Side-chain changes in a minibinder against beta-lactamase

The target was beta-lactamase, with the sequence: MRITKGVYLVGSGQIRLSNPFDCHVYLVDCGGDLLLIDAGVGLEPELIIANIREEGFDERKVTHLLLTHCHADHAGGCAEIKKRTGCDVVCTEAEGELLEKGTDEEMGLDVAKRSSIYPESYRFTHCKPDRIVDDGEAVRVGEYDIRVIVVPGHSWEPACYLLEMDGYKVLFSSDVVFYGGTIGIGNWPGSSLEEYRRNMRKLSNLSIDALLPGHYLWTLRDGQKSIDKAVENLKLAWVPPAWRHAHQHH

The starting binder, 67 residues long, was: SRARIYEILVRLLSANHPDLTEEQAEEIVDQFFEVLDDDDDDDDEDDEEEIFLRFTDFLEDQGIKII

Co-folded model of the target and the binder:
């Protein structure tokens, strides 16, 4: 499904575009080279590949998969998608260690199964990252430089990815911040209100047009308002608005 | 298709607002499409980008908070 010029949704459980346990999975046309943001849960990766083909693309032109963080609904498809596309899997160091060899407990998958977010029979398929990236690093994909912004608080080292297309700024925020300024905090390893308070300001003053999160509504205009709302909420004495469904996506 | 977009908007609104009944979510999306039709634009049902952009504006104009 085309979101805007050059940006497509190719996986989503919430809108029944792919497996029910998938996050939003985005595809970016980088001028012939293709970029994926996240990989879904890994239960029906063929549906994501089929959606890429339905948009008229050759999945063998996916050169990069930028993983936002190592929760099952985002990372579980990394191994199988890499196998089918030949892409490089790119993530931060802490998320990459979990992706390669994290236990269910280290990944919060045990808590998610106890919470009925995933079936007890679900098994995470590990994947060795091809490239480790740091905060502030740029990843070249075709015509674009994708900026990495690491914002701890949802998980250990979740990456937001910043893309600029002819002055139009797109932030793939994953579960760091959602439309309306809610945050992805819950009872799993690496979730921290203190880290959110420390790090959310990294997303301030970016003039974001499109906010493309891992779940829920997205926006194609004034995406910075949602980020600014989250920053303001994190300054208050109260626990900020957290989405009521955090435990359903782990 | 417009029917597919209608279903997507109902699902996303219900996910963002679990306190809404399915009927309440459908009523909100129905109101949105009435507003969309009343604007006298050359409504391009294939322009999914414009529909999503206007839906978020509509929610804000109605005072419907996304939480």
């Amino acid at each position: 499904m085309r979101i805007t010029k050059g940006v497509y949704l190719v996986g989503s459980g919430q809108i029944r575009l792919s497996n029910p346990f998938d996050c939003h999975v985005y595809l970016v046309d980088c001028g012939g080279d293709l970029l994926l943001i996240d990989a879904g849960v890994g239960l029906e990766p063929e549906l994501i590949i089929a959606n890429i083909r339905e948009e008229g693309f050759d999945e063998r032109k996916v050169t990069h998969l930028l993983l936002t963080h190592c929760h099952a609904d985002h990372a579980g498809g990394c191994a199988e998608i890499k196998k089918r596309t030949g892409c490089d899997v790119v993530c931060t160091e802490a998320e990459g260690e979990l992706l390669e060899k994290g236990t269910d407990e280290e990944m919060g998958l045990d808590v998610a199964k106890r919470s009925s977010i995933y079936p007890e029979s679900y098994r995470f398929t590990h994947c060795k990252p091809d490239r480790i990236v740091d905060d502030g690093e740029a990843v070249r994909v075709g015509e674009y430089d994708i900026r990495v912004i690491v914002v701890p608080g949802h998980s250990w080292e979740p990456a937001c990815y910043l893309l600029e297309m002819d002055g139009y700024k797109v932030l793939f925020s994953s579960d760091v911040v959602f439309y309306g300024g809610t945050i992805g905090i819950g009872n799993w390893p690496g979730s921290s209100l203190e880290e959110y308070r420390r790090n959310m300001r990294k997303l301030s003053n970016l003039s974001i047009d499109a906010l493309l999160p891992g779940h829920y509504l997205w926006t194609l205009r004034d995406g910075q308002k949602s980020i600014d709302k989250a920053v303001e909420n994190l300054k208050l004495a109260w626990v900020p608005p957290a989405w009521r469904h955090a435990h359903q996506h782990h | 298709s417009r029917a597919r977009i209608y279903e997507i908007l109902v699902r996303l609104l219900s996910a963002n607002h679990p306190d809404l009944t399915e009927e309440q979510a459908e009523e909100i999306v129905d109101q949105f499409f009435e507003v969309l039709d009343d604007d006298d634009d050359d409504d391009d049902e294939d322009d999914e980008e414009e529909i999503f952009l206007r839906f978020t504006d509509f929610l804000e104009d109605q005072g419907i908070k996304i939480i």

All structures and outcomes reported here came from computation, and no affinity was measured.

1. With F52A, predicted binding weakened sharply. Phe52, in the binder's third helix, had rested against target Met1 and Trp218, whereas alanine only grazed Trp218. A methyl group presumably could not cover the nonpolar surface that the ring had buried, and Phe52 was retained.

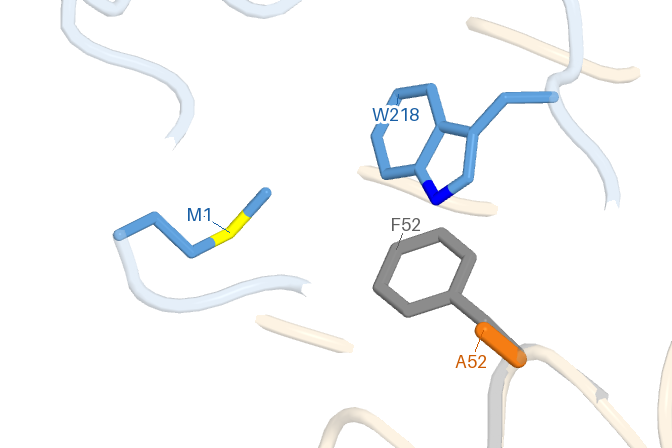
F52A beside target Met1 and Trp218, with the old side chain in gray, the new one in orange and target residues in blue. In every panel, a dashed line is a polar contact in that particular model; the text goes by what most predictions agree on, which may be fewer bonds.

2. Predicted affinity following F55Y was essentially unchanged. Both rings lay against target Leu217 from the third helix, and the added hydroxyl found no new partner on the target. Phe55 stayed.

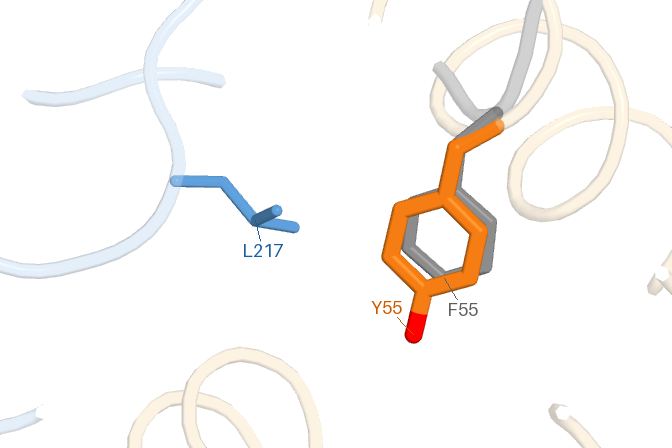
F55Y and target Leu217.

3. In the E49D, F52L, D57Q mutant, predicted binding was far weaker than in the running best, and no reliable bound arrangement emerged. Binder Glu49 had formed a salt bridge with target Arg2 and a hydrogen bond with Thr4, while binder Asp57 had paired with target Arg221. The changes shortened one acid, neutralized the other and removed the ring at 52, so their effects could not be separated. All were discarded.

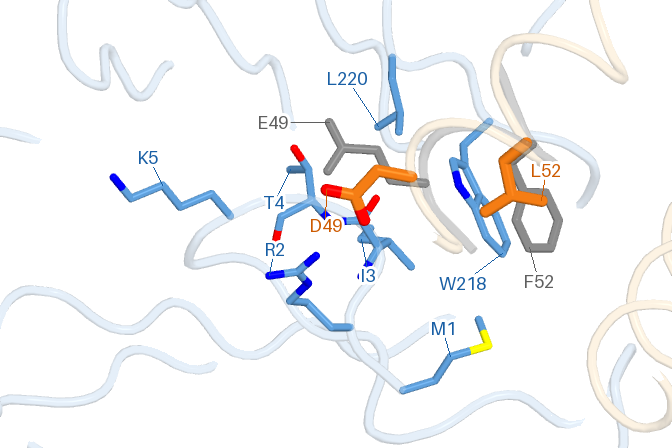
E49D and F52L near target Met1, Arg2, Thr4 and Trp218.

4. R11W rendered the binder neither more nor less potent in the prediction. In the first helix, tryptophan leaned on target Ile15 and Arg16 as arginine had. Removing a positive charge beside Arg16 might have been expected to help, but brought no evident benefit, and the change was dropped.

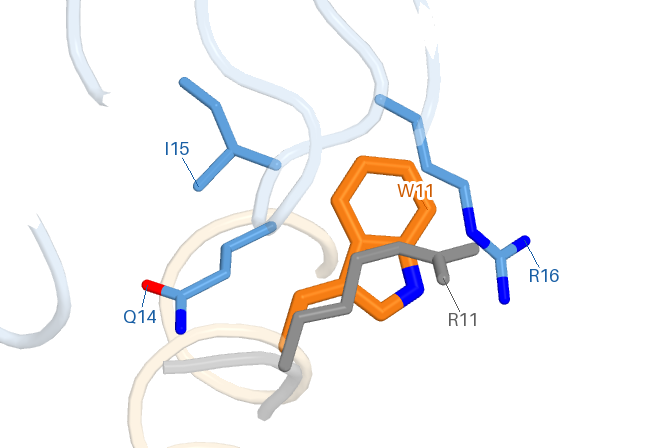
R11W with target Ile15 and Arg16.

5. With D19Q, F52D and L53Q, predicted binding weakened greatly, and the binder could not be placed with confidence. Its loop residue Asp19 had made no lasting target contact, but Leu53 had lain against target Arg221, and Phe52 against Met1 and Trp218. Polar replacements at these two packing positions, especially a charge at 52, were a plausible cause. None was kept.

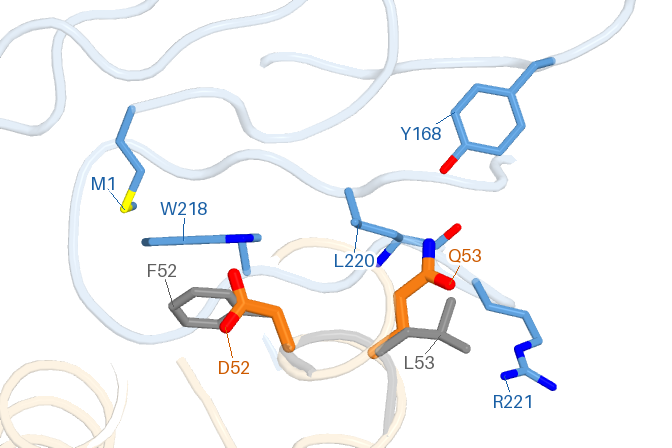
F52D and L53Q laid onto the earlier design's pose, near target Met1, Trp218 and Arg221.

6. Computed affinity following F52I, F55M and I67V was far lower, again without a dependable docked structure. The binder had given up two rings, which had met target Met1, Trp218 and Leu217, and shortened its last residue, which had touched target Thr182. All three replacements were nonpolar, suggesting that size and shape mattered as well as hydrophobicity. The running best stood.

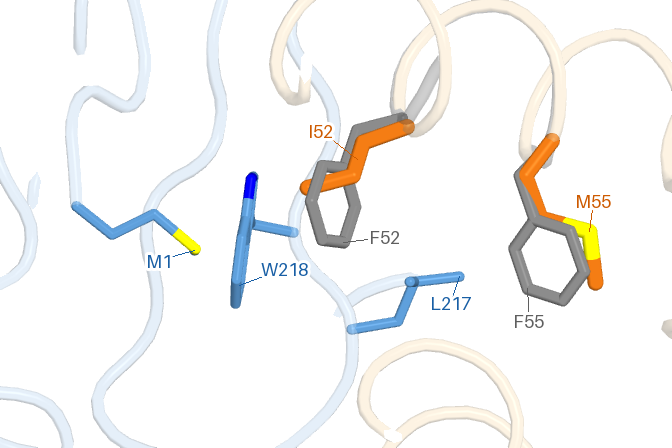
F52I and F55M beside target Met1, Leu217 and Trp218.

7. In the N16T mutant, modelled binding was stronger than in the running best. Like asparagine, threonine in the first helix nestled against target Tyr216 and Leu217 and hydrogen-bonded to the Leu217 backbone. Elsewhere, binder Glu60 lost its hydrogen bond to target Tyr179. Threonine's methyl group may have suited these nonpolar neighbors, although the contacts did not explain the gain. This mutant became the running best.

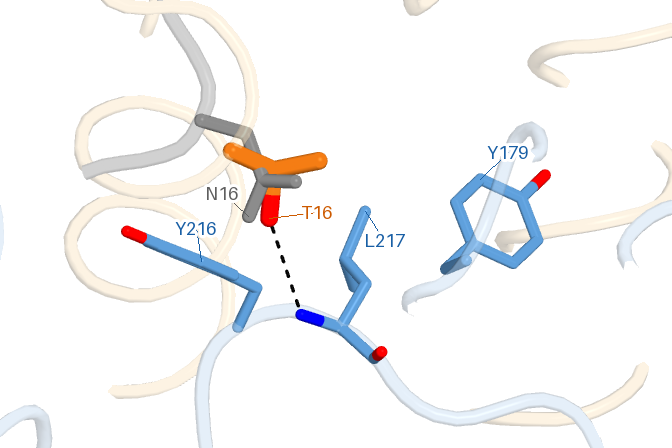
N16T among target Tyr179, Tyr216 and Leu217.

8. I67M left the binder's predicted potency about the same. The terminal isoleucine had sat against target Thr182 and Pro241, which the more flexible methionine only brushed, and binder Pro18 lost contact with target His247. These contacts apparently contributed little. Ile67 remained.

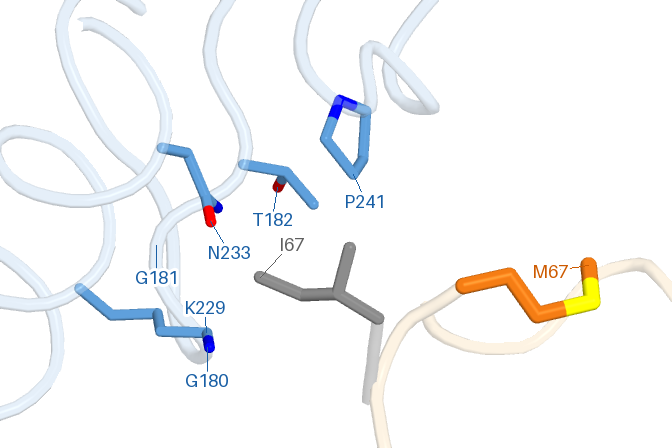
I67M near target Thr182 and Pro241.

9. With P18S, D47N and E49S, predicted binding held steady. Binder loop positions 18 and 47 disengaged, the former from target Arg244 and His247, the latter from a salt bridge with Arg2. Ser49 still touched target Thr4 but lost the hydrogen bond to it and glutamate's bridge to Arg2. Binder Asp19 also lost its bridge to target Arg244, while binder Thr56 gained a hydrogen bond to target Thr219. The charged pairs thus seemed dispensable, though compensation was possible. The changes were not adopted.

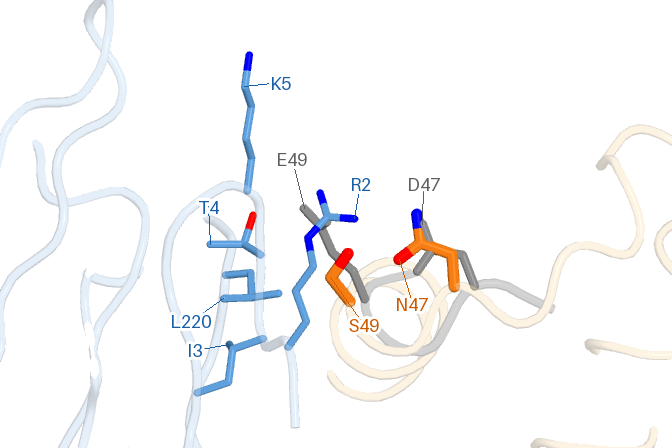
E49S and D47N near target Arg2, Ile3 and Thr4.

10. Predicted affinity following F52Y was higher. The ring stayed against target Trp218, exchanged Met1 for Leu217 and Leu220, and added a hydrogen bond to the Trp218 backbone. Binder Ile8 now reached target Met1, while binder Glu49 and Thr56 lost their packing against target Leu220 and Tyr179, respectively. Tyrosine probably helped by preserving aromatic bulk while placing a hydroxyl within reach of the target's main chain. It was carried forward.

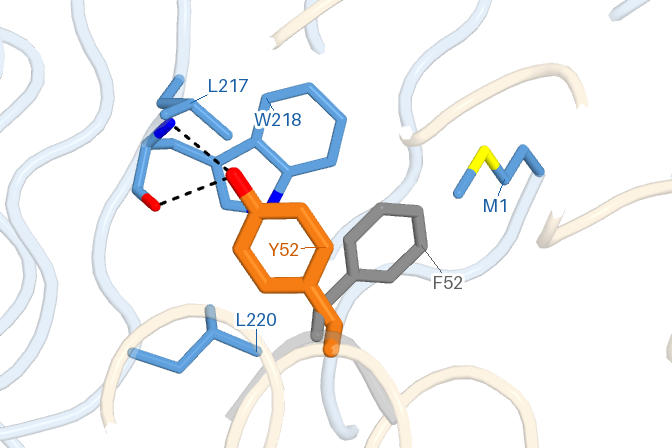
F52Y with target Met1, Leu217, Trp218 and Leu220.

11. In the R11D, H17F, E48F mutant, predicted binding was stronger than in the running best. Asp11 kept its contact with target Ile15 and replaced the like-charge pairing with Arg16 by a salt bridge. In the third helix, Phe48 spread across target Met1, Ile3 and Trp218, where glutamate had only skimmed Met1. Phe17, in a binder loop, lightly touched target Tyr179 and Leu217, and binder Arg4 gained a hydrogen bond to the target's Ile15 backbone. Better charge pairing and greater nonpolar burial were both plausible reasons, but no change was isolated. All three entered the running best.

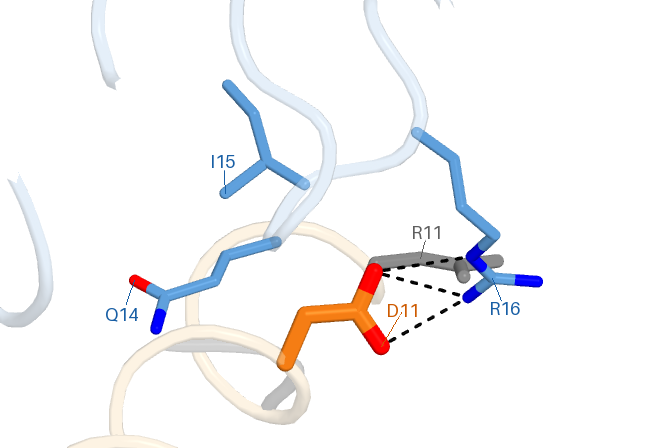
R11D beside target Gln14, Ile15 and Arg16.

12. E7R made the binder no more or less potent in the model. Glu7, in the first helix, had scarcely reached target Arg16. Arginine lay against it despite their like charges, and binder Arg4 lost its hydrogen bond to target Ile15. Added contact may have offset these costs. Glu7 was retained.

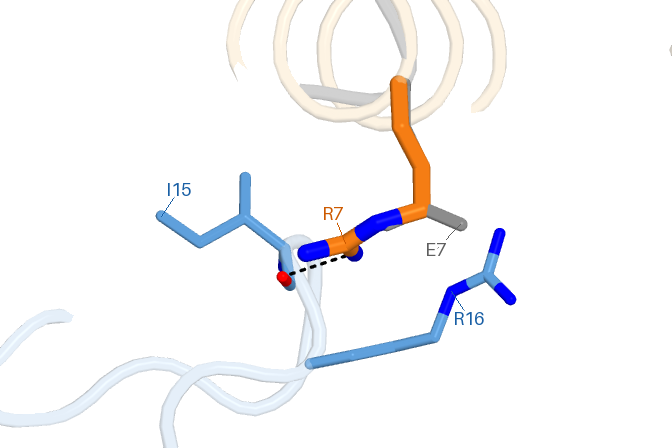
E7R near target Ile15 and Arg16.

13. With D42E, D44S and I66D, computed binding held steady. Binder loop positions 42 and 44 had no persistent target contact before or after. Asp66 gave up isoleucine's contact with target Thr182, while binder Phe17 settled against target Tyr179, perhaps in compensation. The running best was unchanged.

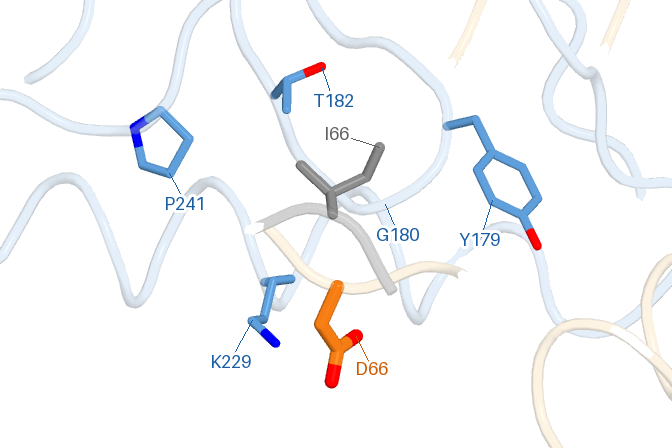
I66D near target Tyr179, Thr182 and Pro241.

14. Predicted affinity following A15I was about the same. Both side chains met target Gln14 and Tyr216 from the first helix, so the site accommodated extra bulk without apparently rewarding it. Ala15 stayed.

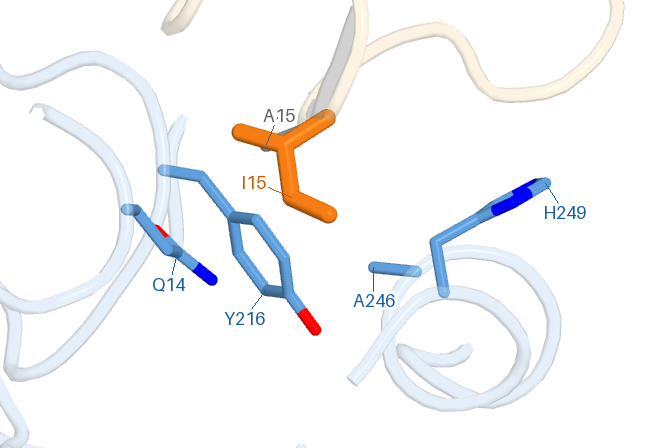
A15I with target Gln14 and Tyr216.

15. In the mutant carrying I66D alone, modelled binding was about as strong as in the running best. The contact with target Thr182 again disappeared, and binder Phe17 again met target Tyr179. The binder's tail therefore did not seem to need a hydrophobic residue here, but the change was not kept.

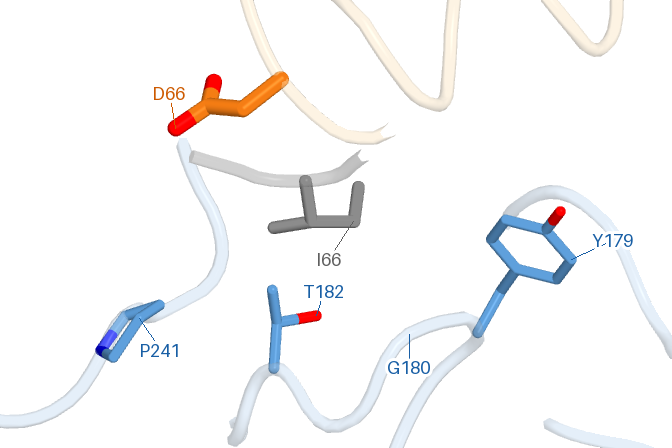
I66D with target Tyr179, Gly180 and Thr182.

16. E7R, D11L and L53I together left predicted potency unchanged. Binder Arg7 made no stable target contact, Leu11 traded the salt bridge for packing against target Arg16 while still touching Ile15, and Ile53 met target Leu220 and Arg221 as leucine had. Binder Arg4 lost its hydrogen bond to target Ile15, and binder Ala15 its contact with target Tyr216. The bridge at position 11 thus appeared replaceable, at least in this combination. None of the changes was adopted.

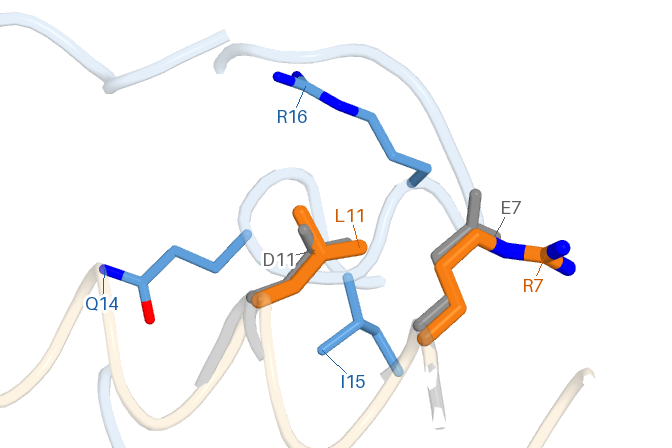
D11L and E7R near target Ile15 and Arg16.

The best design overall was mutant 11, carrying R11D, N16T, H17F, E48F and F52Y. It had a confidently modelled interface and was predicted to bind far better than the starting binder.

Its sequence was: SRARIYEILVDLLSATFPDLTEEQAEEIVDQFFEVLDDDDDDDDEDDFEEIYLRFTDFLEDQGIKII

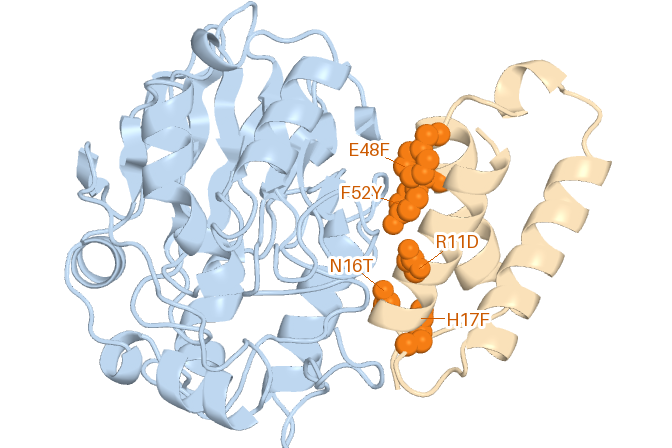
The final complex, with the target in pale blue, the binder in pale orange and side chains differing from the start as orange spheres.

The predictions favored a binder whose first and third helices covered the target's nonpolar surface at Met1, Ile3, Ile15, Tyr216, Leu217, Trp218 and Leu220. Binder position 52 was the clearest anchor, best filled by tyrosine, which combined a ring with a hydrogen bond to the target backbone. Threonine was preferred to asparagine at 16. Phe48 and Asp11 suited their surroundings, but were favored only jointly with Phe17, and position 11 also tolerated nonpolar residues.

Binder Ile8 and Leu12 supplied further nonpolar contacts but were never varied. Position 55 accepted phenylalanine or tyrosine, 53 leucine or isoleucine, and 15 alanine or isoleucine. Binder acids paired with target Arg2, Arg221 and Arg244, although the Arg2 and Arg244 bridges seemed expendable and the Arg221 bridge was never tested alone. Changes to the binder's tail at 66 and 67 made little difference by themselves. Above all, the predictions argued against losing the aromatic ring at 52, since every mutant with a small, aliphatic or acidic residue there fared far worse.